# Substitutions in a nanobody against an ABM domain-containing protein

The target was an ABM domain-containing protein from Actinomycetota.

Target sequence: MAVIETHTFRLRAGADEEAFLQTDKLVQTAFIANQPGFVRRTTARGIDREWIVIVLWRSDADATAAAAVPHDSVAAFAGFTEAVATKRYTTLD

Starting nanobody, numbered sequentially rather than by an antibody scheme: EVQLVESGGGLVQPGGSLRLSCAASGRIDSIDLMGWYRQAPGKGRELVAGIAVRVGKTGYADSVKGRFTISRDNAKNTLYLQMNSLRPEDTAVYYCAFSDGSSYSSWGGGWDYWGQGTLVTVSS

Structure prediction before any mutation:
């Protein structure tokens, strides 16, 4: 069954938003787009430095396998963020 | 609860090898992810190698591919990192980490259990 993975976070105080967005694009193009079972990824800006990234995976196993794969773009992305919370949901369709 | 203890760190010359061990105790039958992170001085903690247990797949950072091998002993609760062809830039505190799926992501963190770390120094 397909799964939705959510990642909510704040940008660190003083973080360069333009640089963050370029790094977010790099995660998409250099890493996640190449992972087996990837379907779609969306990044959205919230209020008060809050953000969400939503990833749709074909299966729970695919999402877990991707979590085991290190990538420099992911490490760079993490450097912009604080107060990270993640959740995984099974789709109903 | 899971407790993790690393061992095997030390001082080694460039080109040398080390094998890190991570002994796990407690209930680990629900563990979904196992991995090694490292933290170099003045830098953030980064995932170096990981295993997705249920799928049986492994992943490596580009900087260590072909040099490092992650493995586990299926009969024991032990995770290993074989590090070959070591370079000065591999100098870091290495941590093992496990996740049972309660707060992790497909990238970038939320792993539940961490060891205390073992120092690896590669001196030219």
């Amino acid at each position: 069954m397909a799964v939705i993975e959510t990642h909510t976070f704040r940008l660190r105080a003083g973080a360069d938003e333009e640089a963050f967005l370029q790094t977010d694009k790099l995660v998409q193009t250099a890493f996640i787009a190449n992972q087996p079972g990837f379907v779609r990824r969306t990044t959205a800006r919230g209020i008060d430095r809050e953000w969400i990234v939503i990833v749709l995976w074909r299966s729970d196993a695919d999402a877990t396998a991707a979590a085991a794969v290190p990538h420099d773009s992911v490490a760079a992305f993490a450097g912009f963020t604080e107060a990270v919370a993640t959740k995984r949901y099974t789709t109903l369709d | 609860e899971v407790q993790l203890v690393e061992s095997g760190g030390g001082l080694v010359q460039p080109g040398g090898s080390l094998r890190l061990s991570c002994a796990a105790s407690g209930r680990i039958d629900s563990i979904d992810l196992m991995g090694w992170y490292r933290q170099a001085p003045g830098k953030g903690r980064e995932l170096v190698a990981g295993i997705a247990v249920r799928v049986g797949k492994t992943g490596y950072a580009d900087s260590v591919k072909g040099r490092f091998t992650i493995s586990r002993d299926n009969a024991k609760n032990t995770l290993y990192l074989q590090m070959n062809s070591l370079r000065p830039e591999d100098t870091a505190v290495y941590y093992c980490a496990f996740s049972d799926g309660s707060s992790y992501s497909s990238w970038g963190g939320g792993w539940d259990y961490w060891g205390q770390g073992t120092l690896v120094t590669v001196s030219s």

All structures and outcomes below are model predictions, untested by experiment.

## 1. S106D

Predicted affinity fell with S106D in CDR3. The parent's Ser106 hydrogen-bonded to target Glu5 and the Ala67 backbone and rested against Trp57 and Ala63. The mutant could not be placed reliably, but a carboxylate beside Glu5 would plausibly be repelled.

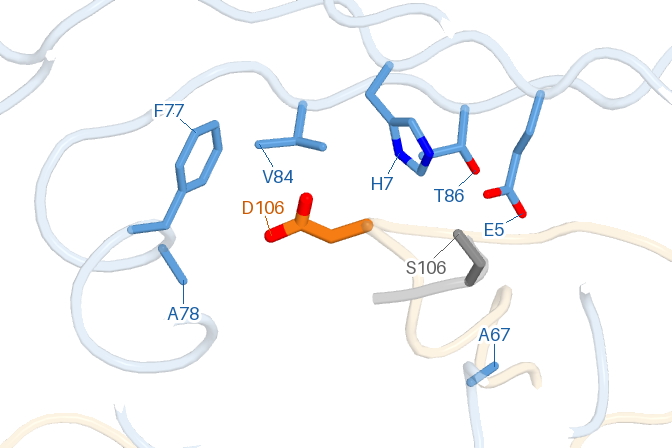
S106D overlaid on the parent's pose, with the old side chain gray, the new one orange and target residues, including Glu5 and Ala67, blue. The close-ups each come from a single predicted structure, whose polar contacts are dashed; a bond that most other predictions lack is treated as absent in the text.

## 2. L33R

The CDR1 mutant L33R was less likely to bind, by the model. Leu33 had covered target Thr64, Ala67 and Ala68, whereas the mutant's binding mode was uncertain. This small, largely nonpolar patch probably offered nothing to compensate a buried charge.

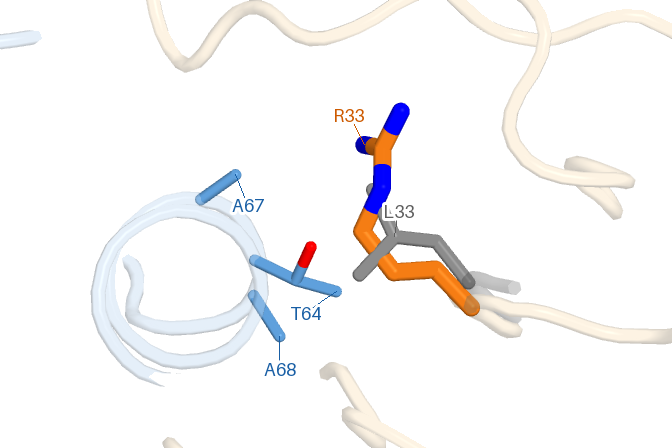
L33R beside target Thr64, Ala67 and Ala68.

## 3. G59F+Y104R

Combining G59F in CDR2 with Y104R in CDR3 gave a large predicted loss. Gly59 had grazed target Ala68, Val69 and Pro70, while Tyr104 hydrogen-bonded to target Thr64, Arg88 and, through a backbone interaction, Thr86. No dependable complex emerged, and this mutant alone could not separate the two effects.

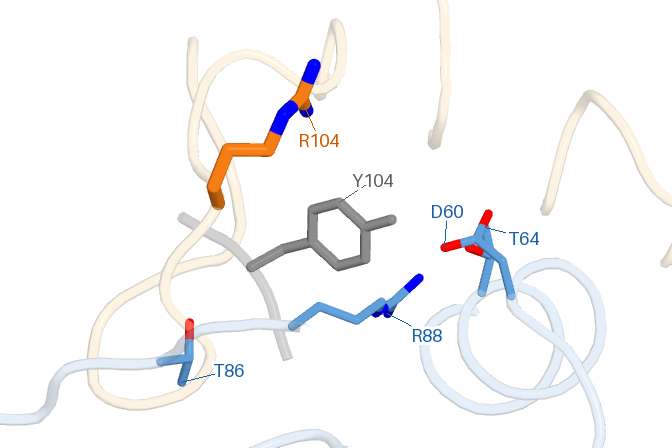
Y104R overlaid on the parent's pose, with target Asp60, Thr64, Thr86 and Arg88.

## 4. V55G+Y104W

Predicted affinity was essentially unchanged by V55G in CDR2 together with Y104W. Glycine gave up Val55's contact with target Ala61. Trp104 kept the backbone bond to target Thr86 but exchanged tyrosine's other hydrogen bonds for packing across Thr64, Ala67 and Arg88. The effects may have been small or offsetting, and the starting design remained the parent.

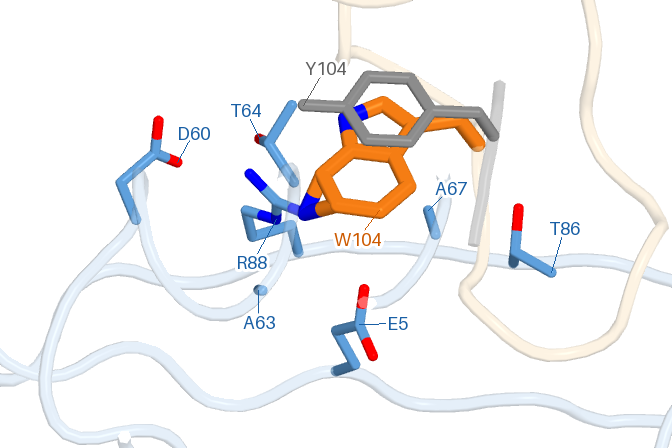
Y104W among target residues including Thr64, Ala67, Thr86 and Arg88.

## 5. Y104R

On its own, Y104R raised predicted affinity, and the mutant became the parent. Arg104 lost tyrosine's hydrogen bonds and simply lay against target Arg88, so the contacts did not explain the gain, although attraction to nearby target Asp60 may have helped. Mutant 3 differed only by G59F, which implicated phenylalanine in that loss, perhaps through crowding.

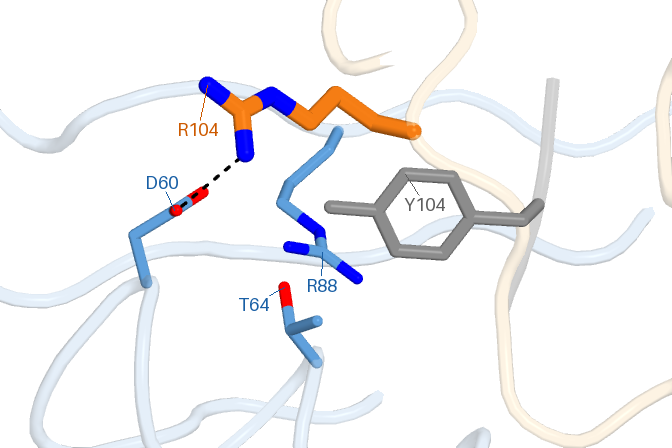
Y104R near target Asp60, Thr64 and Arg88, with the parent overlaid on the new pose.

## 6. G108M+G110P

The CDR3 pair G108M+G110P brought a predicted gain and was carried forward. Where Gly108 had only brushed target His7, Met108 reached His7, Phe9, Phe77 and Val84, a mostly hydrophobic cluster suited to its flexible, nonpolar chain. Binder Trp107 lost contact with target Val53. Neither residue at 110 engaged the target steadily, though proline may have stiffened the loop. The gain could not be assigned to either substitution alone.

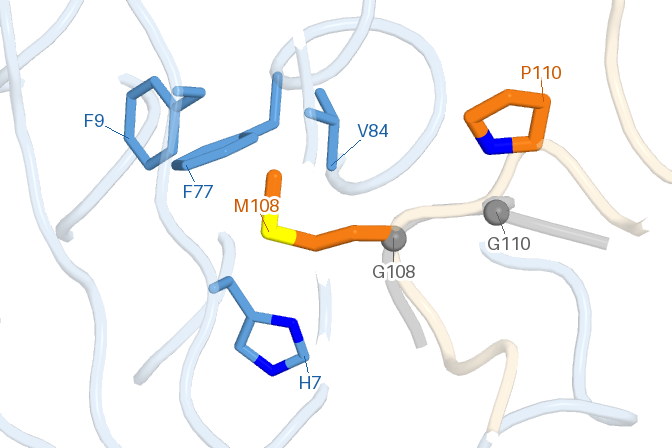
G108M+G110P with target His7, Phe9, Phe77 and Val84.

## 7. V55L

Predicted affinity rose with V55L in CDR2. Leucine touched target Ala61 as valine had, but neighboring binder Arg54 gained packing against target Asp60 and Ala61 and a hydrogen bond to Thr64. The benefit may therefore have come from seating Arg54 better. The parent now carried V55L+Y104R+G108M+G110P.

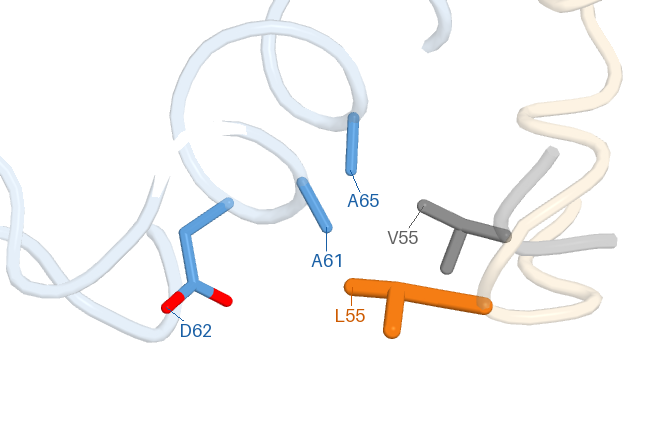
V55L beside target Ala61, Asp62 and Ala65.

## 8. R104W

R104W lowered predicted affinity. In this parent, Arg104 formed a salt bridge with target Asp60 and a backbone hydrogen bond to Arg88. Tryptophan made neither, lying instead along target Thr86, Lys87 and Arg88, and binder Lys57 lost its hold on target Gln35 and Val69. Aromatic packing apparently could not replace the charge pair.

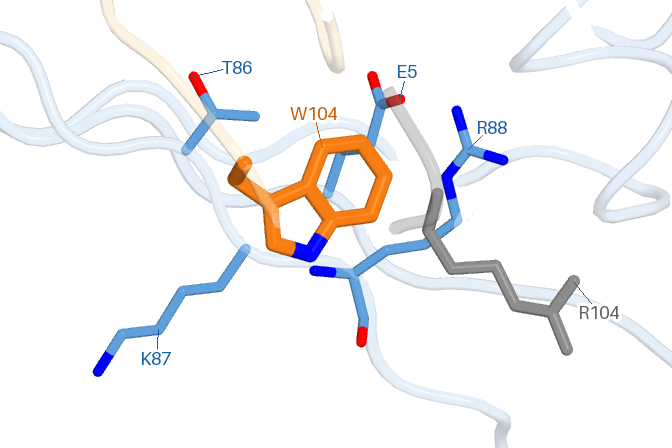
R104W near target Glu5, Thr86, Lys87 and Arg88, with the parent overlaid on the new pose.

## 9. R54Q

A predicted loss followed R54Q in CDR2. Glutamine retained contact with target Ala61 but lacked arginine's salt bridge to Asp60 and hydrogen bond to Thr64. Those bonds seemed to outweigh any repulsion between binder Arg54 and target Arg88, and the parent was retained.

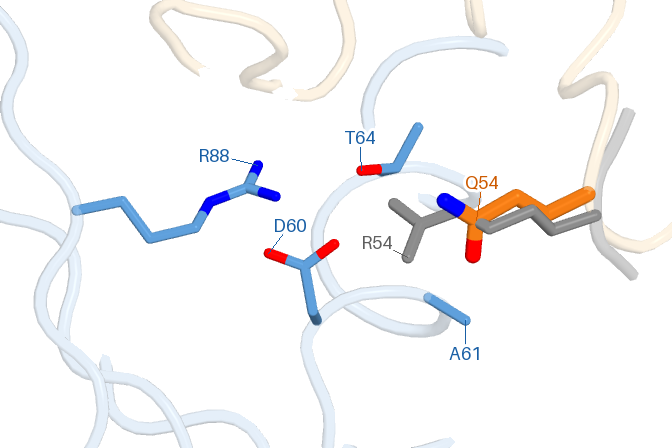
R54Q with target Asp60, Ala61, Thr64 and Arg88.

## 10. S106H

With S106H, predicted affinity was lower. Ser106 now only skimmed target Glu5, His7, Ala67, Thr86 and Arg88, and histidine kept just a glancing contact with Thr86. The nanobody shifted, breaking the backbone bond from its Arg104 to target Arg88. As with aspartate, the site may have lacked room for more than serine.

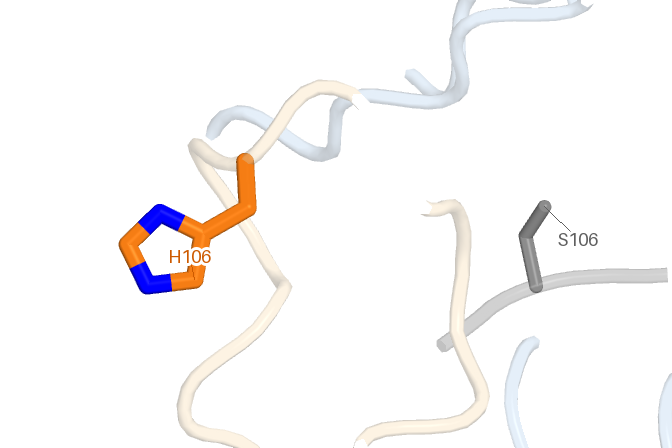
S106H with the parent overlaid on the new pose and no target residue near enough to draw.

## 11. G109K

The model rated the CDR3 mutant G109K less likely to bind. Gly109 had lightly touched target Thr86, and lysine added only a marginal contact with Val84. Elsewhere, binder Met108 regained target Phe9, but binder Leu47 lost target Ala68 and Lys57 lost its partners. These mixed changes offered no clear cause.

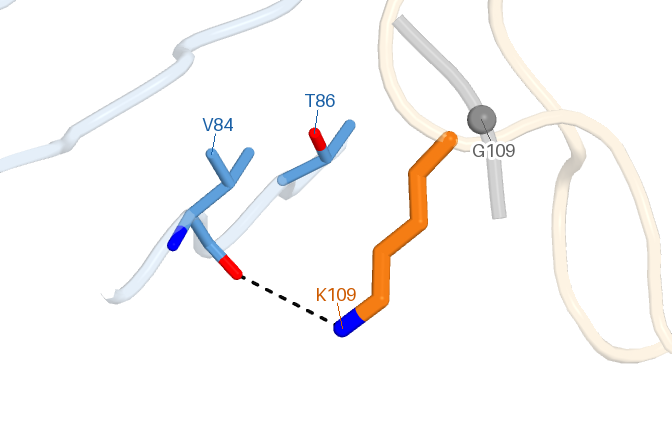
G109K beside target Val84 and Thr86.

## 12. W107I

Predicted affinity fell sharply with W107I in CDR3. Trp107 had hydrogen-bonded to target His7 and nestled among Val27, Phe31, Ile32, Ala66, Val74 and Phe77. Isoleucine merely grazed target Val84. Hydrophobicity alone was apparently insufficient in a pocket that suited the broad indole ring and its hydrogen-bond donor.

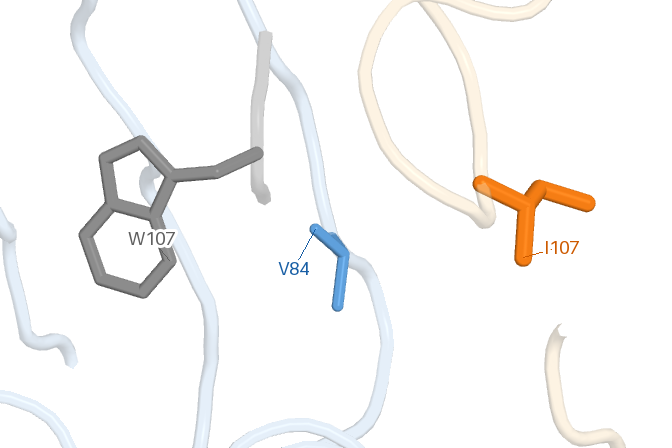
W107I near target Val84, with the parent overlaid on the new pose.

## 13. R54V+G59V

The CDR2 double mutant R54V+G59V was far less likely to bind, by the model, and had no trustworthy docking position. Val54 could not reproduce the salt bridge to target Asp60, while Val59 added bulk where glycine had skirted target Ala68, Val69 and Pro70. Either or both could have been responsible.

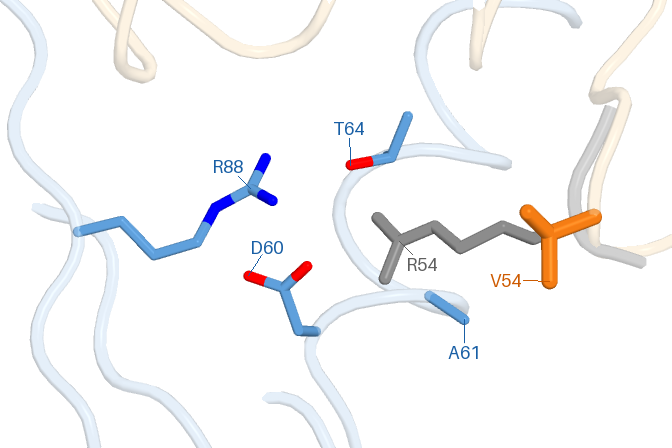
R54V overlaid on the parent's pose, with target Asp60, Ala61, Thr64 and Arg88.

## 14. M108Y

M108Y caused a large predicted loss. Met108 had fitted against target His7, Phe77 and Val84. Tyrosine kept the first two, reached target Val53 and hydrogen-bonded to Arg41, but the nanobody moved and its Arg54 and Lys57 lost contacts. Accommodating the rigid ring probably cost more elsewhere than it gained locally.

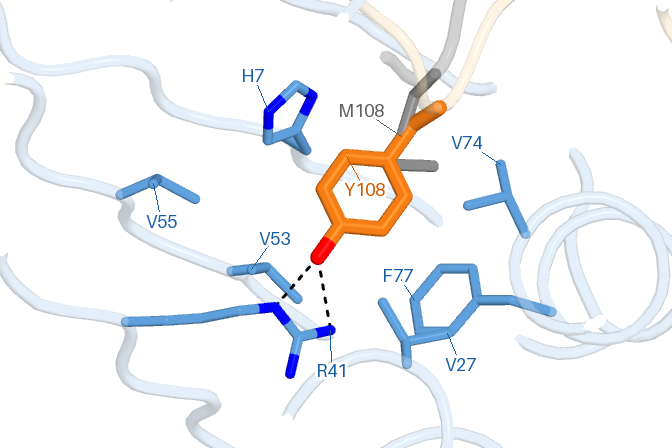
M108Y among target residues including His7, Arg41, Val53 and Phe77.

## 15. R54Y+L55V

Predicted affinity was much lower for R54Y+L55V. Tyr54 made no lasting contact, forfeiting arginine's bonds to target Asp60 and Thr64, while Val55 still met target Ala61. Mutants 7 and 9 suggested that both substitutions contributed, though their shares were unresolved.

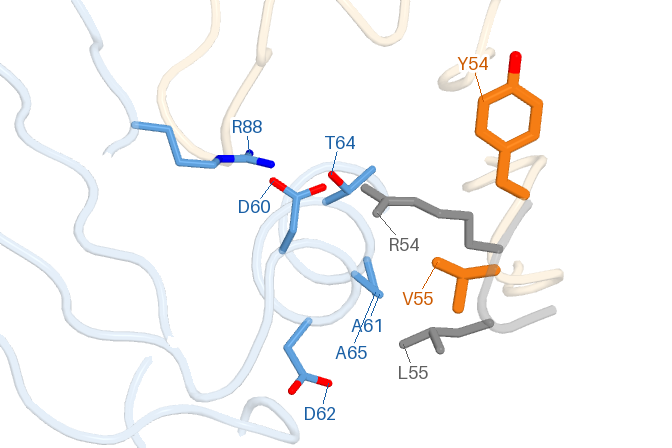
R54Y+L55V with target residues including Asp60, Ala61, Thr64 and Ala65.

## 16. M108T

With M108T, predicted affinity fell steeply. Threonine touched and hydrogen-bonded to target His7 but no longer reached Phe77 or Val84. Renewed bonds from binder Ser106 to target Glu5 did not compensate. Together with M108Y, this suggested a need for both nonpolar reach and flexibility.

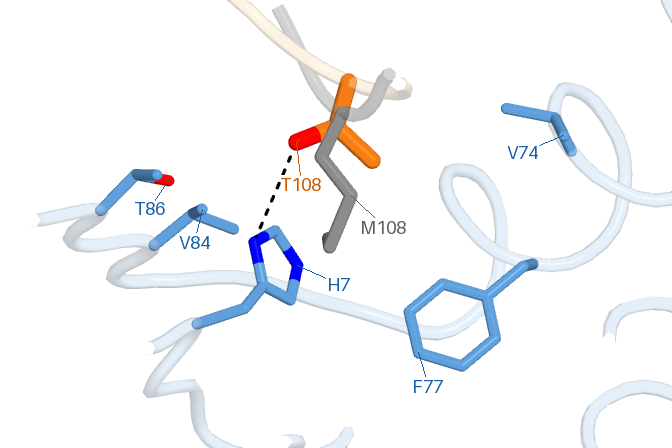
M108T among target residues including His7, Phe77 and Val84.

## 17. R104W+S106K

R104W+S106K produced a large predicted loss. Trp104 lay against target Glu5, Thr86 and Arg88 without the Asp60 salt bridge, and Lys106 kept only serine's faint contact with target Thr86. The nanobody shifted, separating its Trp107 from target His7. Since R104W alone had cost less, lysine probably added to the damage through its size.

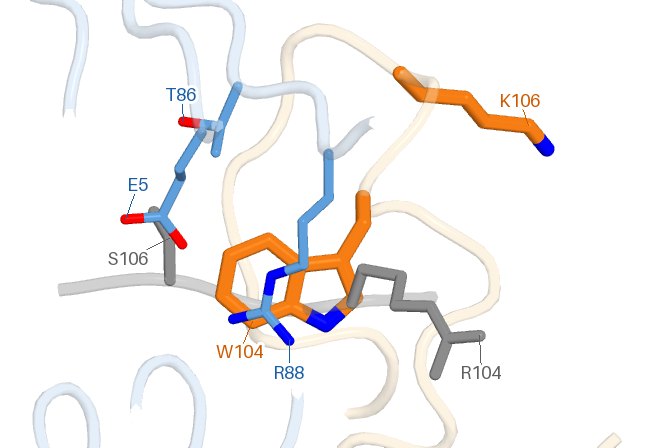
R104W+S106K near target Glu5, Thr86 and Arg88, with the parent overlaid on the new pose.

## What the target wants from a binder

The best design was mutant 7, carrying V55L+Y104R+G108M+G110P. Its predicted affinity was far higher than that of the starting nanobody, and its interface was modelled with confidence.

Final sequence: EVQLVESGGGLVQPGGSLRLSCAASGRIDSIDLMGWYRQAPGKGRELVAGIAVRLGKTGYADSVKGRFTISRDNAKNTLYLQMNSLRPEDTAVYYCAFSDGSSRSSWMGPWDYWGQGTLVTVSS

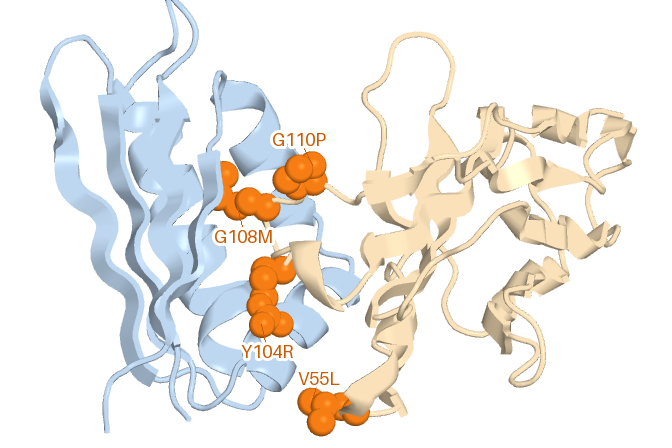
The final complex, with the target pale blue, the binder pale orange and the substituted side chains as orange spheres.

The predictions favored a hydrophobic anchor in CDR3: tryptophan at 107 in the target pocket bordered by His7, Phe31, Ile32 and Phe77, and flexible methionine at 108 against target His7, Phe77 and Val84. They also favored arginines at binder positions 54 and 104, both paired with target Asp60, and leucines at 33 and 55 along the target's alanine-rich helix.

The model disfavored removing either arginine, shrinking Trp107, or replacing Met108 with a short polar or rigid aromatic residue, even when that added a hydrogen bond. Long, positively charged side chains at binder positions 33 and 109 also fared poorly. Serine was preferred over larger residues at 106, as was glycine at 59, although the evidence at 59 came only from double mutants.